Interviewer: The target is an MGMT family protein from Rothia terrae: MDEERVEQVLQVVEQIPPGRVAIYGDIAAVVGESPRWVGRVMAEYGSNVAWWRVVNVKGQIPGHDISAKERWKAEKMLDEEGKLEMRRVRLALSNLNKPCEILGNKTL

The starting minibinder is: MNELVKAGVEFAEEHPEKIRKFRRKERKFFIKNIKKVRAGTLDIEKLSEEEKEVLMLMLYRAYENGYYDQ

Co-folded model of the target and the binder:
């Protein structure tokens, strides 16, 4: 994978505050990639970001639903039926911004 | 892989002052090397001391995020 394109996805994921989620398609739209490619980035590189805040349109993370549910519960994102309460917690696309290019200094 | 994760957790417990927010250099190392770490093909003996610390931090962060939950 292209390291710069991966970095852009991870930076968008970092914009998602606790208690909120974004769908793969919205992240993909922000960075100019396909939702499938974003899904692969999350599967391969998601371990160091809040991976549980990136879900499909059904509020699921295929292959990780059990461990994600513990995180969703801790962030108070579940409804009374124990499902991700998408209407309340999903960030609108307008709250996600394409990352700026990284300048070459130690604090970026 | 479990042994590296244990080392990362032990590093964080021994050096709590070194646990810090993700920085760009650390992310670049992570992106470049995480596949090799999972595959067991990263040559750890060729890493600088700074790179070994970054490896420990990235493993600890994966643990902290519940990525390796049992």
């Amino acid at each position: 994978m292209d390291e710069e394109r991966v970095e852009q996805v991870l930076q968008v994921v970092e914009q998602i505050p606790p208690g909120r989620v974004a769908i793969y398609g919205d992240i993909a739209a922000v960075v100019g990639e396909s939702p499938r490619w974003v899904g692969r980035v999350m599967a391969e590189y998601g371990s160091n970001v809040a991976w549980w805040r990136v879900v499909n349109v059904k509020g699921q993370i295929p292959g990780h639903d059990i461990s994600a549910k513990e995180r969703w519960k801790a962030e108070k994102m579940l409804d009374e039926e124990g499902k991700l309460e998408m209407r309340r917690v999903r960030l609108a696309l307008s709250n996600l911004n394409k990352p700026c290019e990284i300048l070459g200094n130690k604090t970026l | 892989m479990n042994e590296l994760v244990k080392a990362g957790v032990e590093f964080a417990e021994e050096h709590p002052e070194k646990i810090r927010k993700f920085r760009r250099k650390e992310r670049k190392f992570f992106i470049k090397n995480i596949k090799k770490v999972r595959a067991g093909t990263l040559d750890i003996e060729k890493l600088s001391e700074e790179e070994k610390e970054v490896l420990m931090l990235m493993l600890y962060r994966a643990y902290e995020n519940g990525y390796y939950d049992q």

Designer: All structures and binding changes discussed here are computational predictions, not experimental observations.

Interviewer: The first mutant combines F22Y, R24M, F30N and R38L in binder helix 2. Phe22 has no steady target contact, Arg24 rests against target Leu108, Phe30 against target Tyr45 and Asn48, and Arg38 touches target Glu44 and hydrogen-bonds to its backbone. Do these replacements cost us any binding?

Designer: Yes, predicted binding falls sharply, and no reliable bound arrangement emerges. Losing the aromatic packing or the arginine hydrogen bond could matter, but the four effects cannot be separated. The starting design remains the parent sequence.

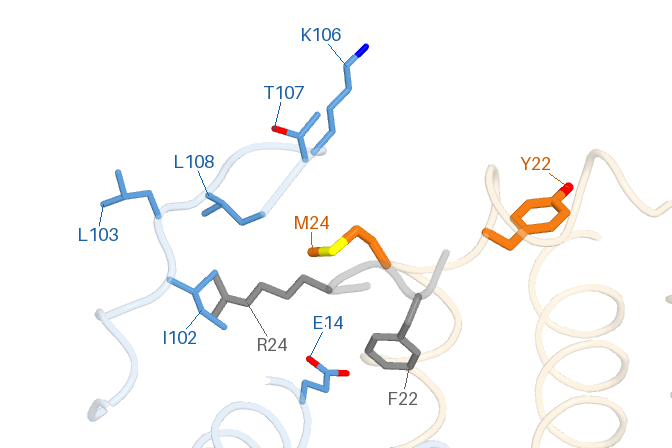
R24M and F22Y, overlaid on the earlier pose near target Glu14 and Leu108, with old side chains gray, new ones orange and target residues blue. These views use one predicted model apiece and draw its polar contacts as dashes; some don't hold up in repeat predictions, and the text doesn't count them.

Interviewer: Binder Ile34, in helix 2, lies against target Tyr45. Is binding up, down or flat after I34K?

Designer: Down, in the prediction, with the binder's placement uncertain. A charged lysine is probably a poor substitute for a branched hydrocarbon beside that ring.

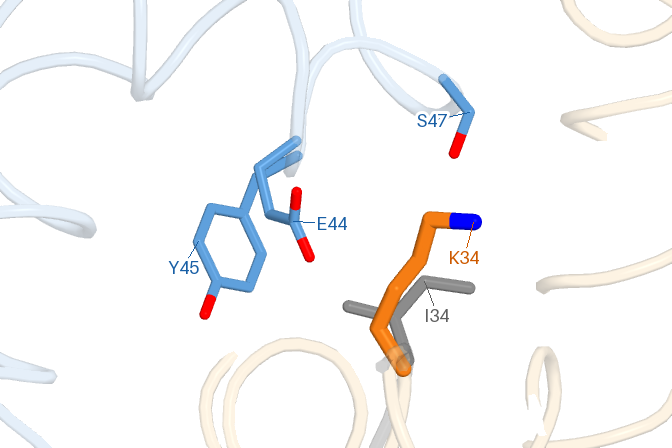
I34K with target Glu44, Tyr45 and Ser47.

Interviewer: F30H changes only the helix 2 phenylalanine that meets target Tyr45 and Asn48. Would you tag it better, worse or a tie?

Designer: Better, by a large predicted margin. His30 keeps both contacts and adds a hydrogen bond to the backbone of target Tyr45. Binder Arg23 also gains a salt bridge to target Glu14 and hydrogen bonds to target Asn48, while binder Met58 and Tyr67 each lose a hydrogen bond. Histidine seems to suit this spot by offering a flat ring that also carries polar nitrogens. This mutant becomes the parent sequence.

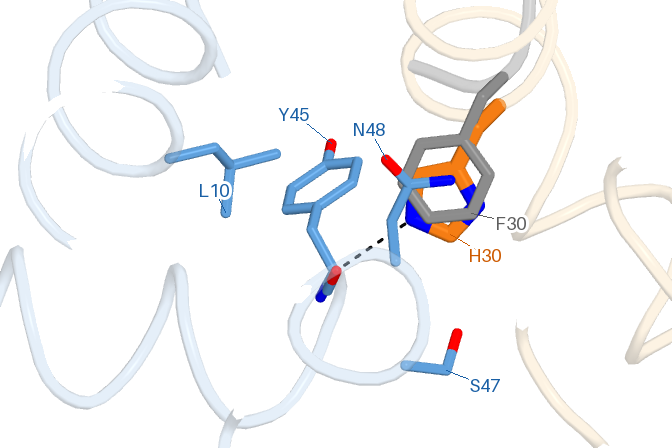
F30H with target Leu10, Tyr45, Ser47 and Asn48.

Interviewer: Binder Asn65, in helix 3, hydrogen-bonds to the backbone of target Ser47 and Val49, touches target Trp52, and bonds through its own backbone to target Trp51 and Arg71. Does N65Y cost us anything?

Designer: No cost; predicted binding roughly holds. Tyr65 gives up the side-chain hydrogen bonds but keeps the backbone ones and lies against target Asn48, Val49 and Trp52. Binder Tyr67 gains bonds to the backbone of target Met42 and Ala43. The gains may simply offset the losses, and the parent sequence keeps Asn65.

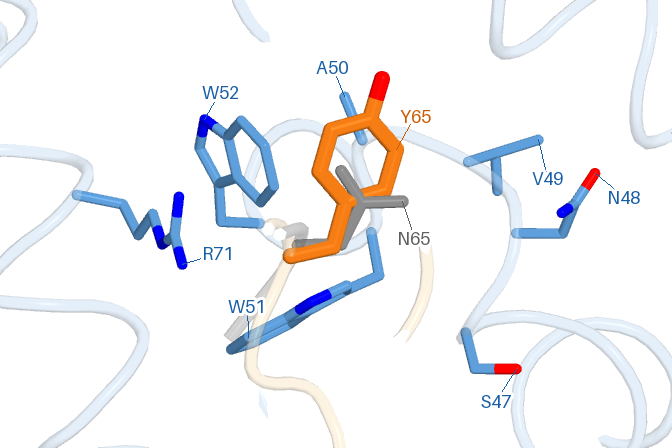
N65Y with target Ser47, Asn48, Val49, Trp51, Trp52 and Arg71.

Interviewer: Next come H30K, I31Y, A62I and Y67W together. In binder helix 2, His30 engages target Tyr45 and Asn48, and Ile31 nestles among target Glu3, Val6, Glu7, Leu10 and Tyr45. Binder Ala62 in helix 3 grazes target Ser47, which the binder's loop residue Tyr67 also contacts. Up, down or flat?

Designer: Far down, as modelled, with no dependable pose. Three larger side chains may crowd the interface while lysine removes the histidine ring, but no single replacement can be blamed.

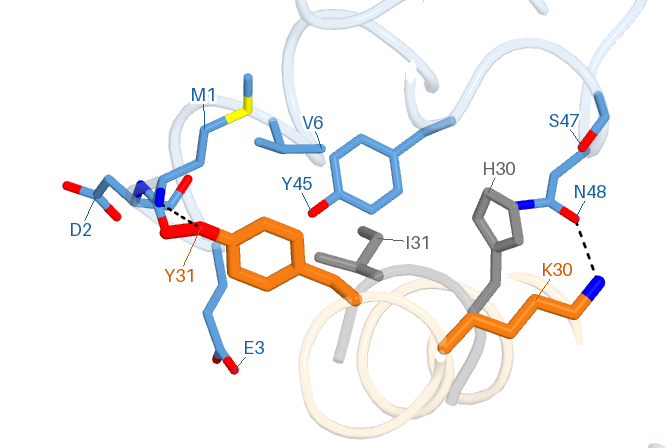
I31Y and H30K with target Glu3, Val6, Tyr45 and Asn48.

Interviewer: Binder Arg23, in helix 2, pairs with target Glu14 and hydrogen-bonds to both the backbone and side chain of target Asn48. Is R23N better, worse or a tie?

Designer: Much worse in predicted binding. Asn23 makes no steady contact, binder Glu26 loses its bond to target Asn48, and binder His30 loses its packing against target Tyr45, though binder Met58 and Tyr67 regain hydrogen bonds. Asparagine is uncharged and probably too short to span arginine's two partners.

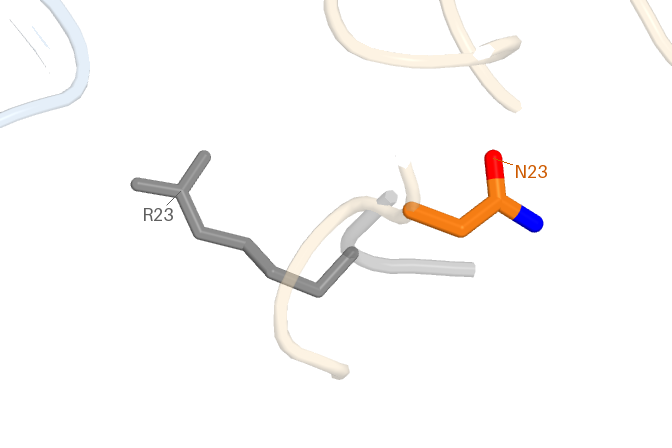
R23N with the old binder overlaid on the new pose and no target residue near enough to draw.

Interviewer: Binder Arg61, in helix 3, leans on target Asn48. Do we give up any binding with R61E?

Designer: Yes, the computed loss is large, and there is no trustworthy pose to inspect. Reversing the charge may be unfavorable near a target surface rich in glutamates, but that one original contact does not explain the size of the loss.

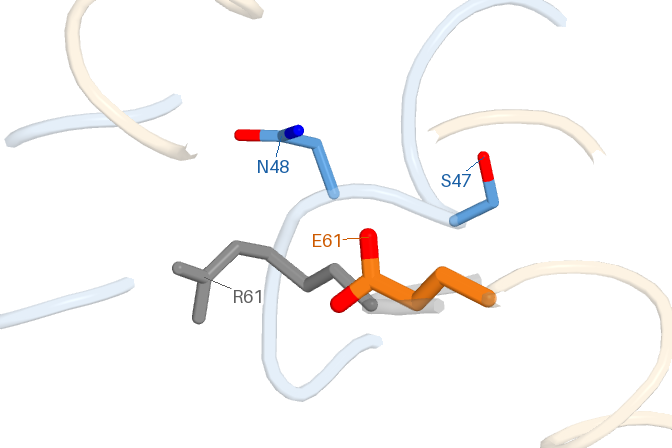
R61E overlaid on the earlier pose, with target Ser47 and Asn48.

Interviewer: I31T alters the helix 2 isoleucine surrounded by target Glu3, Val6, Glu7, Leu10 and Tyr45. Does binding go up, go down or stay flat?

Designer: It is predicted to go down steeply. Thr31 reaches only target Glu3 and Val6. Binder Lys35 gains a hydrogen bond to target Tyr45, while binder Gln70 loses one to target His64. The smaller, more polar threonine probably leaves this nonpolar patch underfilled.

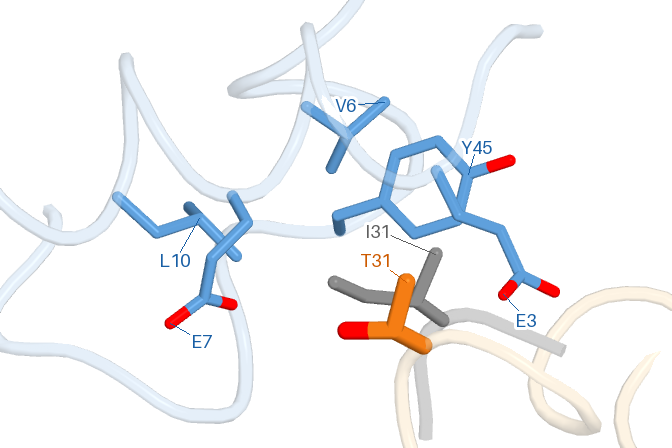
I31T with target Glu3, Val6, Glu7, Leu10 and Tyr45.

Interviewer: Binder Glu26, in helix 2, hydrogen-bonds to target Asn48. Tag E26Q as better, worse or a tie.

Designer: Worse, by a wide computed margin. Gln26 only brushes target Asn48, and binder Arg23 loses both its bonds to that residue, although the backbone of binder Met58 gains one. Glutamine is nearly the same size, so the negative charge may be what holds Arg23 in position.

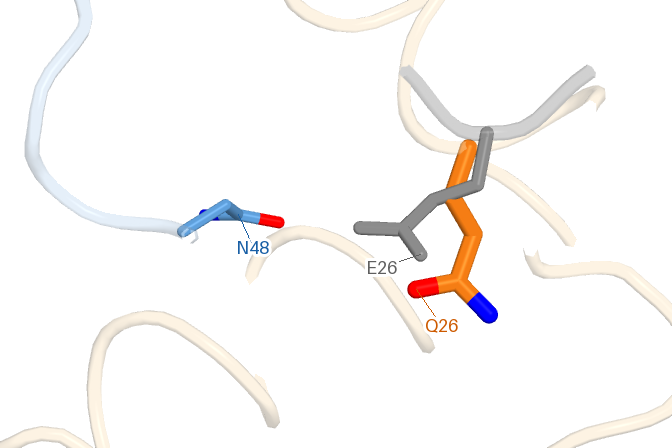
E26Q with target Asn48.

Interviewer: Now take E13K, R24T, Y63K and Y67F. Binder Glu13, Arg24 and Tyr63, in helices 1, 2 and 3 respectively, have no steady target contact in the parent sequence, and loop residue Tyr67 rests on target Ser47. Does this set cost us anything?

Designer: No, it gains predicted binding. Phe67 settles against target Ala43, Gly46, Ser47, Trp51 and His64. Lys13 and Lys63 make no steady contact, and Thr24 just grazes target Glu7. Binder Tyr68 now meets target Ser47, while binder Arg38 and Gln70 lose hydrogen bonds. Removing the hydroxyl may let the ring at 67 fit more closely, but that replacement is not tested alone. All four pass into the new parent sequence.

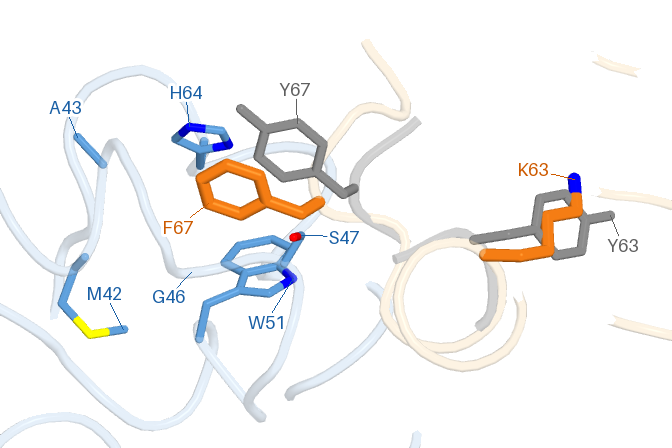
Y67F and Y63K with target Ala43, Gly46, Ser47, Trp51 and His64.

Interviewer: Binder Ile31 still sits among target Glu3, Val6, Glu7, Leu10 and Tyr45. Up, down or flat after I31A?

Designer: Down, heavily, in the prediction. Ala31 makes only glancing contact with target Glu3, Val6 and Tyr45, and binder Lys28 loses its salt bridge to target Glu7. As with threonine, the likely problem is too little hydrophobic bulk.

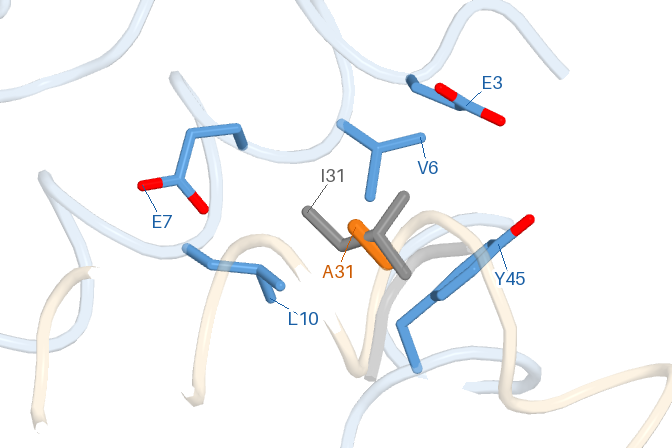
I31A with target Glu3, Val6, Glu7, Leu10 and Tyr45.

Interviewer: R23Q puts glutamine in place of the binder arginine linking target Glu14 and Asn48. Better, worse or a tie?

Designer: Far worse, as computed. Gln23 finds no steady partner. Binder Glu26 loses its bond to target Asn48, and binder Arg27 and Lys28 lose contacts too, despite new hydrogen bonds from binder Arg38 and Met58. Both neutral amides fall short, suggesting that this position relies on arginine's charge and reach.

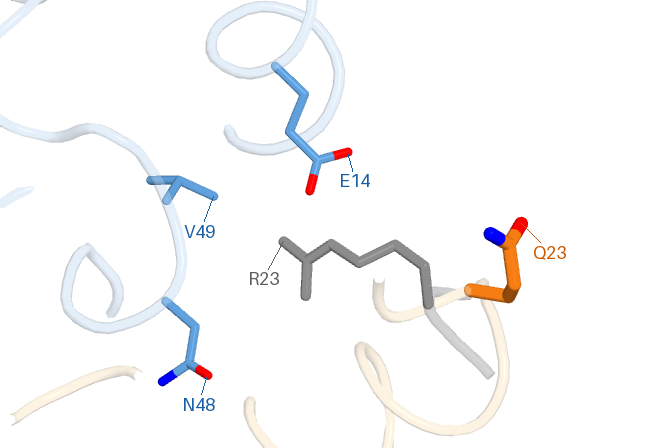
R23Q with target Glu14, Asn48 and Val49.

Interviewer: Consider R23A, R61K, A62N and Q70S. Binder Arg23 holds target Glu14 and Asn48, Arg61 touches that same asparagine, and binder Ala62 and the terminal Gln70 skim target Ser47 and Ser67 respectively. Is there a cost in binding?

Designer: Yes, a severe predicted loss, with no convincing bound pose. Removing Arg23 could be enough, judging from its single replacements, but the other three may contribute.

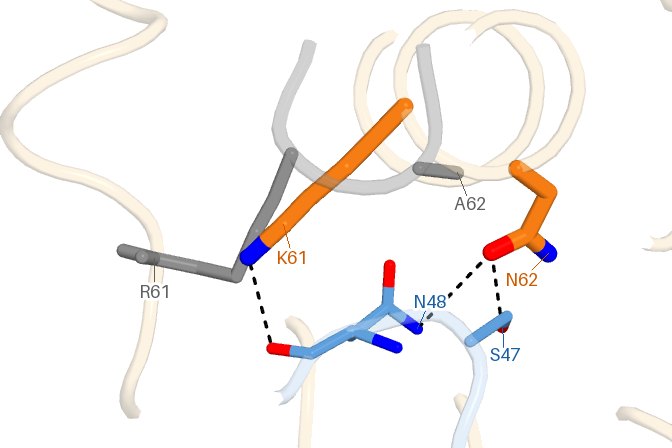
R61K and A62N with target Ser47 and Asn48.

Interviewer: Binder Arg27, in helix 2, lies along target Glu7, Leu10 and Gln11 and forms salt bridges with target Glu7 and Glu14. Is binding up, down or flat with R27P?

Designer: Modelled binding is far down. Pro27 touches only target Glu7, and binder Arg23 and Glu26 lose their bonds to target Asn48, while binder Met58 and Ala62 pick up contacts. Proline removes the charge and, lacking a backbone amide hydrogen, probably disturbs the helix too.

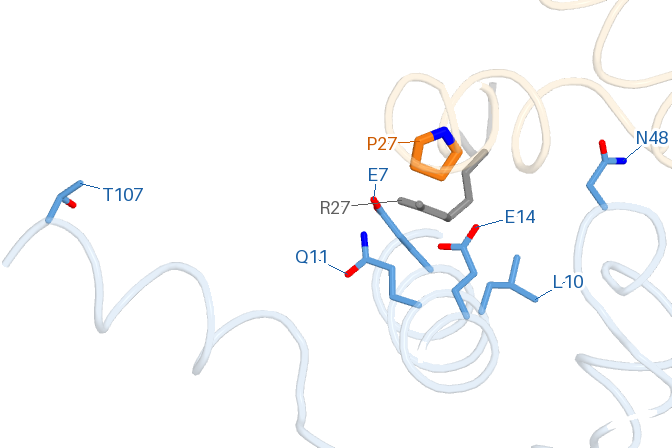
R27P with target Glu7, Leu10, Gln11, Glu14 and Asn48.

Interviewer: Another mutant carries T24R, R27Y, G66L and D69N. Binder Thr24 grazes target Glu7, and binder Arg27 bridges target Glu7 and Glu14. In the binder's loop, Gly66 lightly contacts target Trp51 and Arg71, and Asp69 brushes target Ser67. Which tag fits: better, worse or tie?

Designer: Worse, with a large predicted drop and no reliable placement. Tyrosine cannot replace the salt bridges, and leucine may strain a turn that suits glycine, but neither effect is isolated.

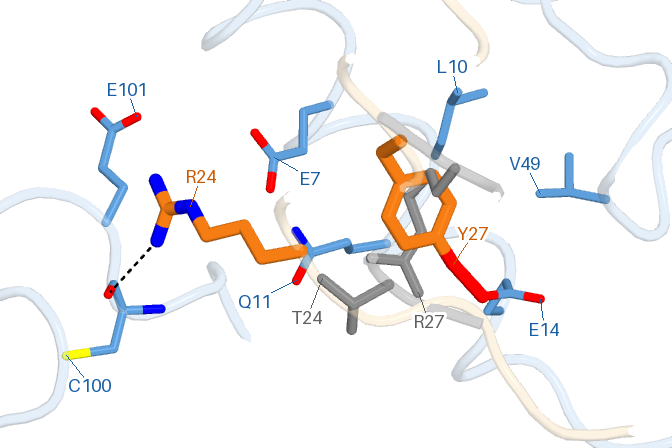
R27Y and T24R with target Glu7, Leu10, Gln11 and Glu14.

Interviewer: Binder Lys35, in helix 2, lies against target Glu44 and forms a salt bridge with it. Does K35Q cost us anything?

Designer: Yes, predicted binding drops greatly. Gln35 hydrogen-bonds to the backbone of target Glu44, but the charge pair is gone. Binder Arg23 also loses its links to target Glu14 and Asn48, while binder Met58 bonds to the latter. The lysine's salt bridge may help position the whole helix.

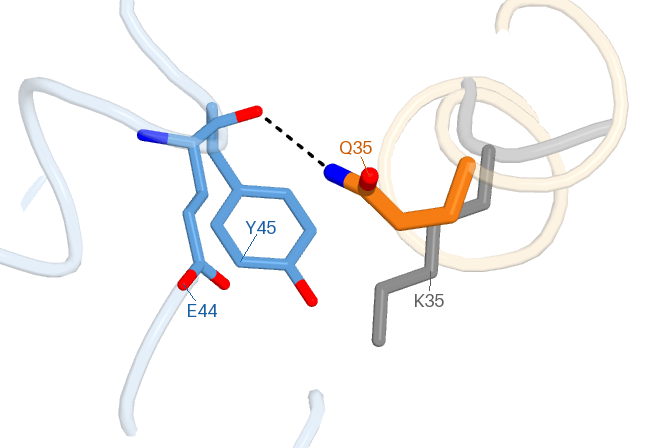
K35Q with target Glu44 and Tyr45.

Interviewer: Which design comes out best overall?

Designer: The one carrying F30H plus E13K, R24T, Y63K and Y67F. It is predicted to bind far better than the start, with a confidently modelled interface. Its sequence is: MNELVKAGVEFAKEHPEKIRKFRTKERKFHIKNIKKVRAGTLDIEKLSEEEKEVLMLMLYRAKENGFYDQ

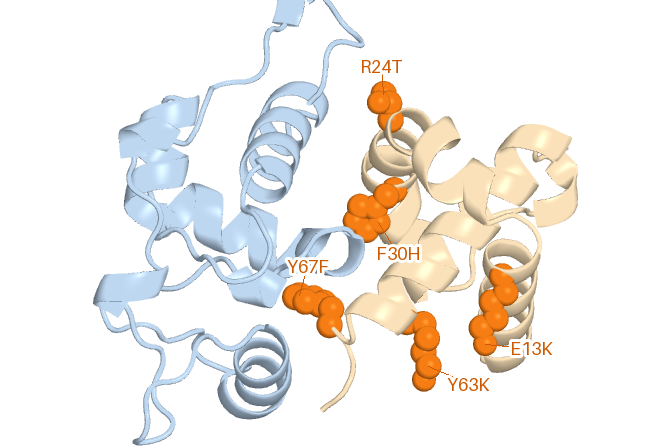
The whole final complex, with the target pale blue, the binder pale orange and side chains that differ from the start as orange spheres.

Interviewer: What does this target want from a binder?

Designer: The predictions favor positive charges along binder helix 2 facing the target's glutamates: Arg23 to Glu14, Arg27 to Glu7 and Glu14, Lys28 to Glu7, and Lys35 to Glu44. Among these, they favor branched hydrophobic side chains, with binder Ile31 covering target Val6, Leu10 and Tyr45, and binder Ile34 also meeting that tyrosine. Around target Asn48 they favor a network of binder Arg23, an acidic Glu26, Arg61 and His30, whose ring both packs and hydrogen-bonds.

Near target Trp51, binder position 65 accepts asparagine or tyrosine, and phenylalanine fits at 67, though its support comes only from a combined mutant. The predictions argue against neutralizing binder positions 23, 26 or 35, shrinking 31, or placing lysine at 34, glutamate at 61 or proline at 27.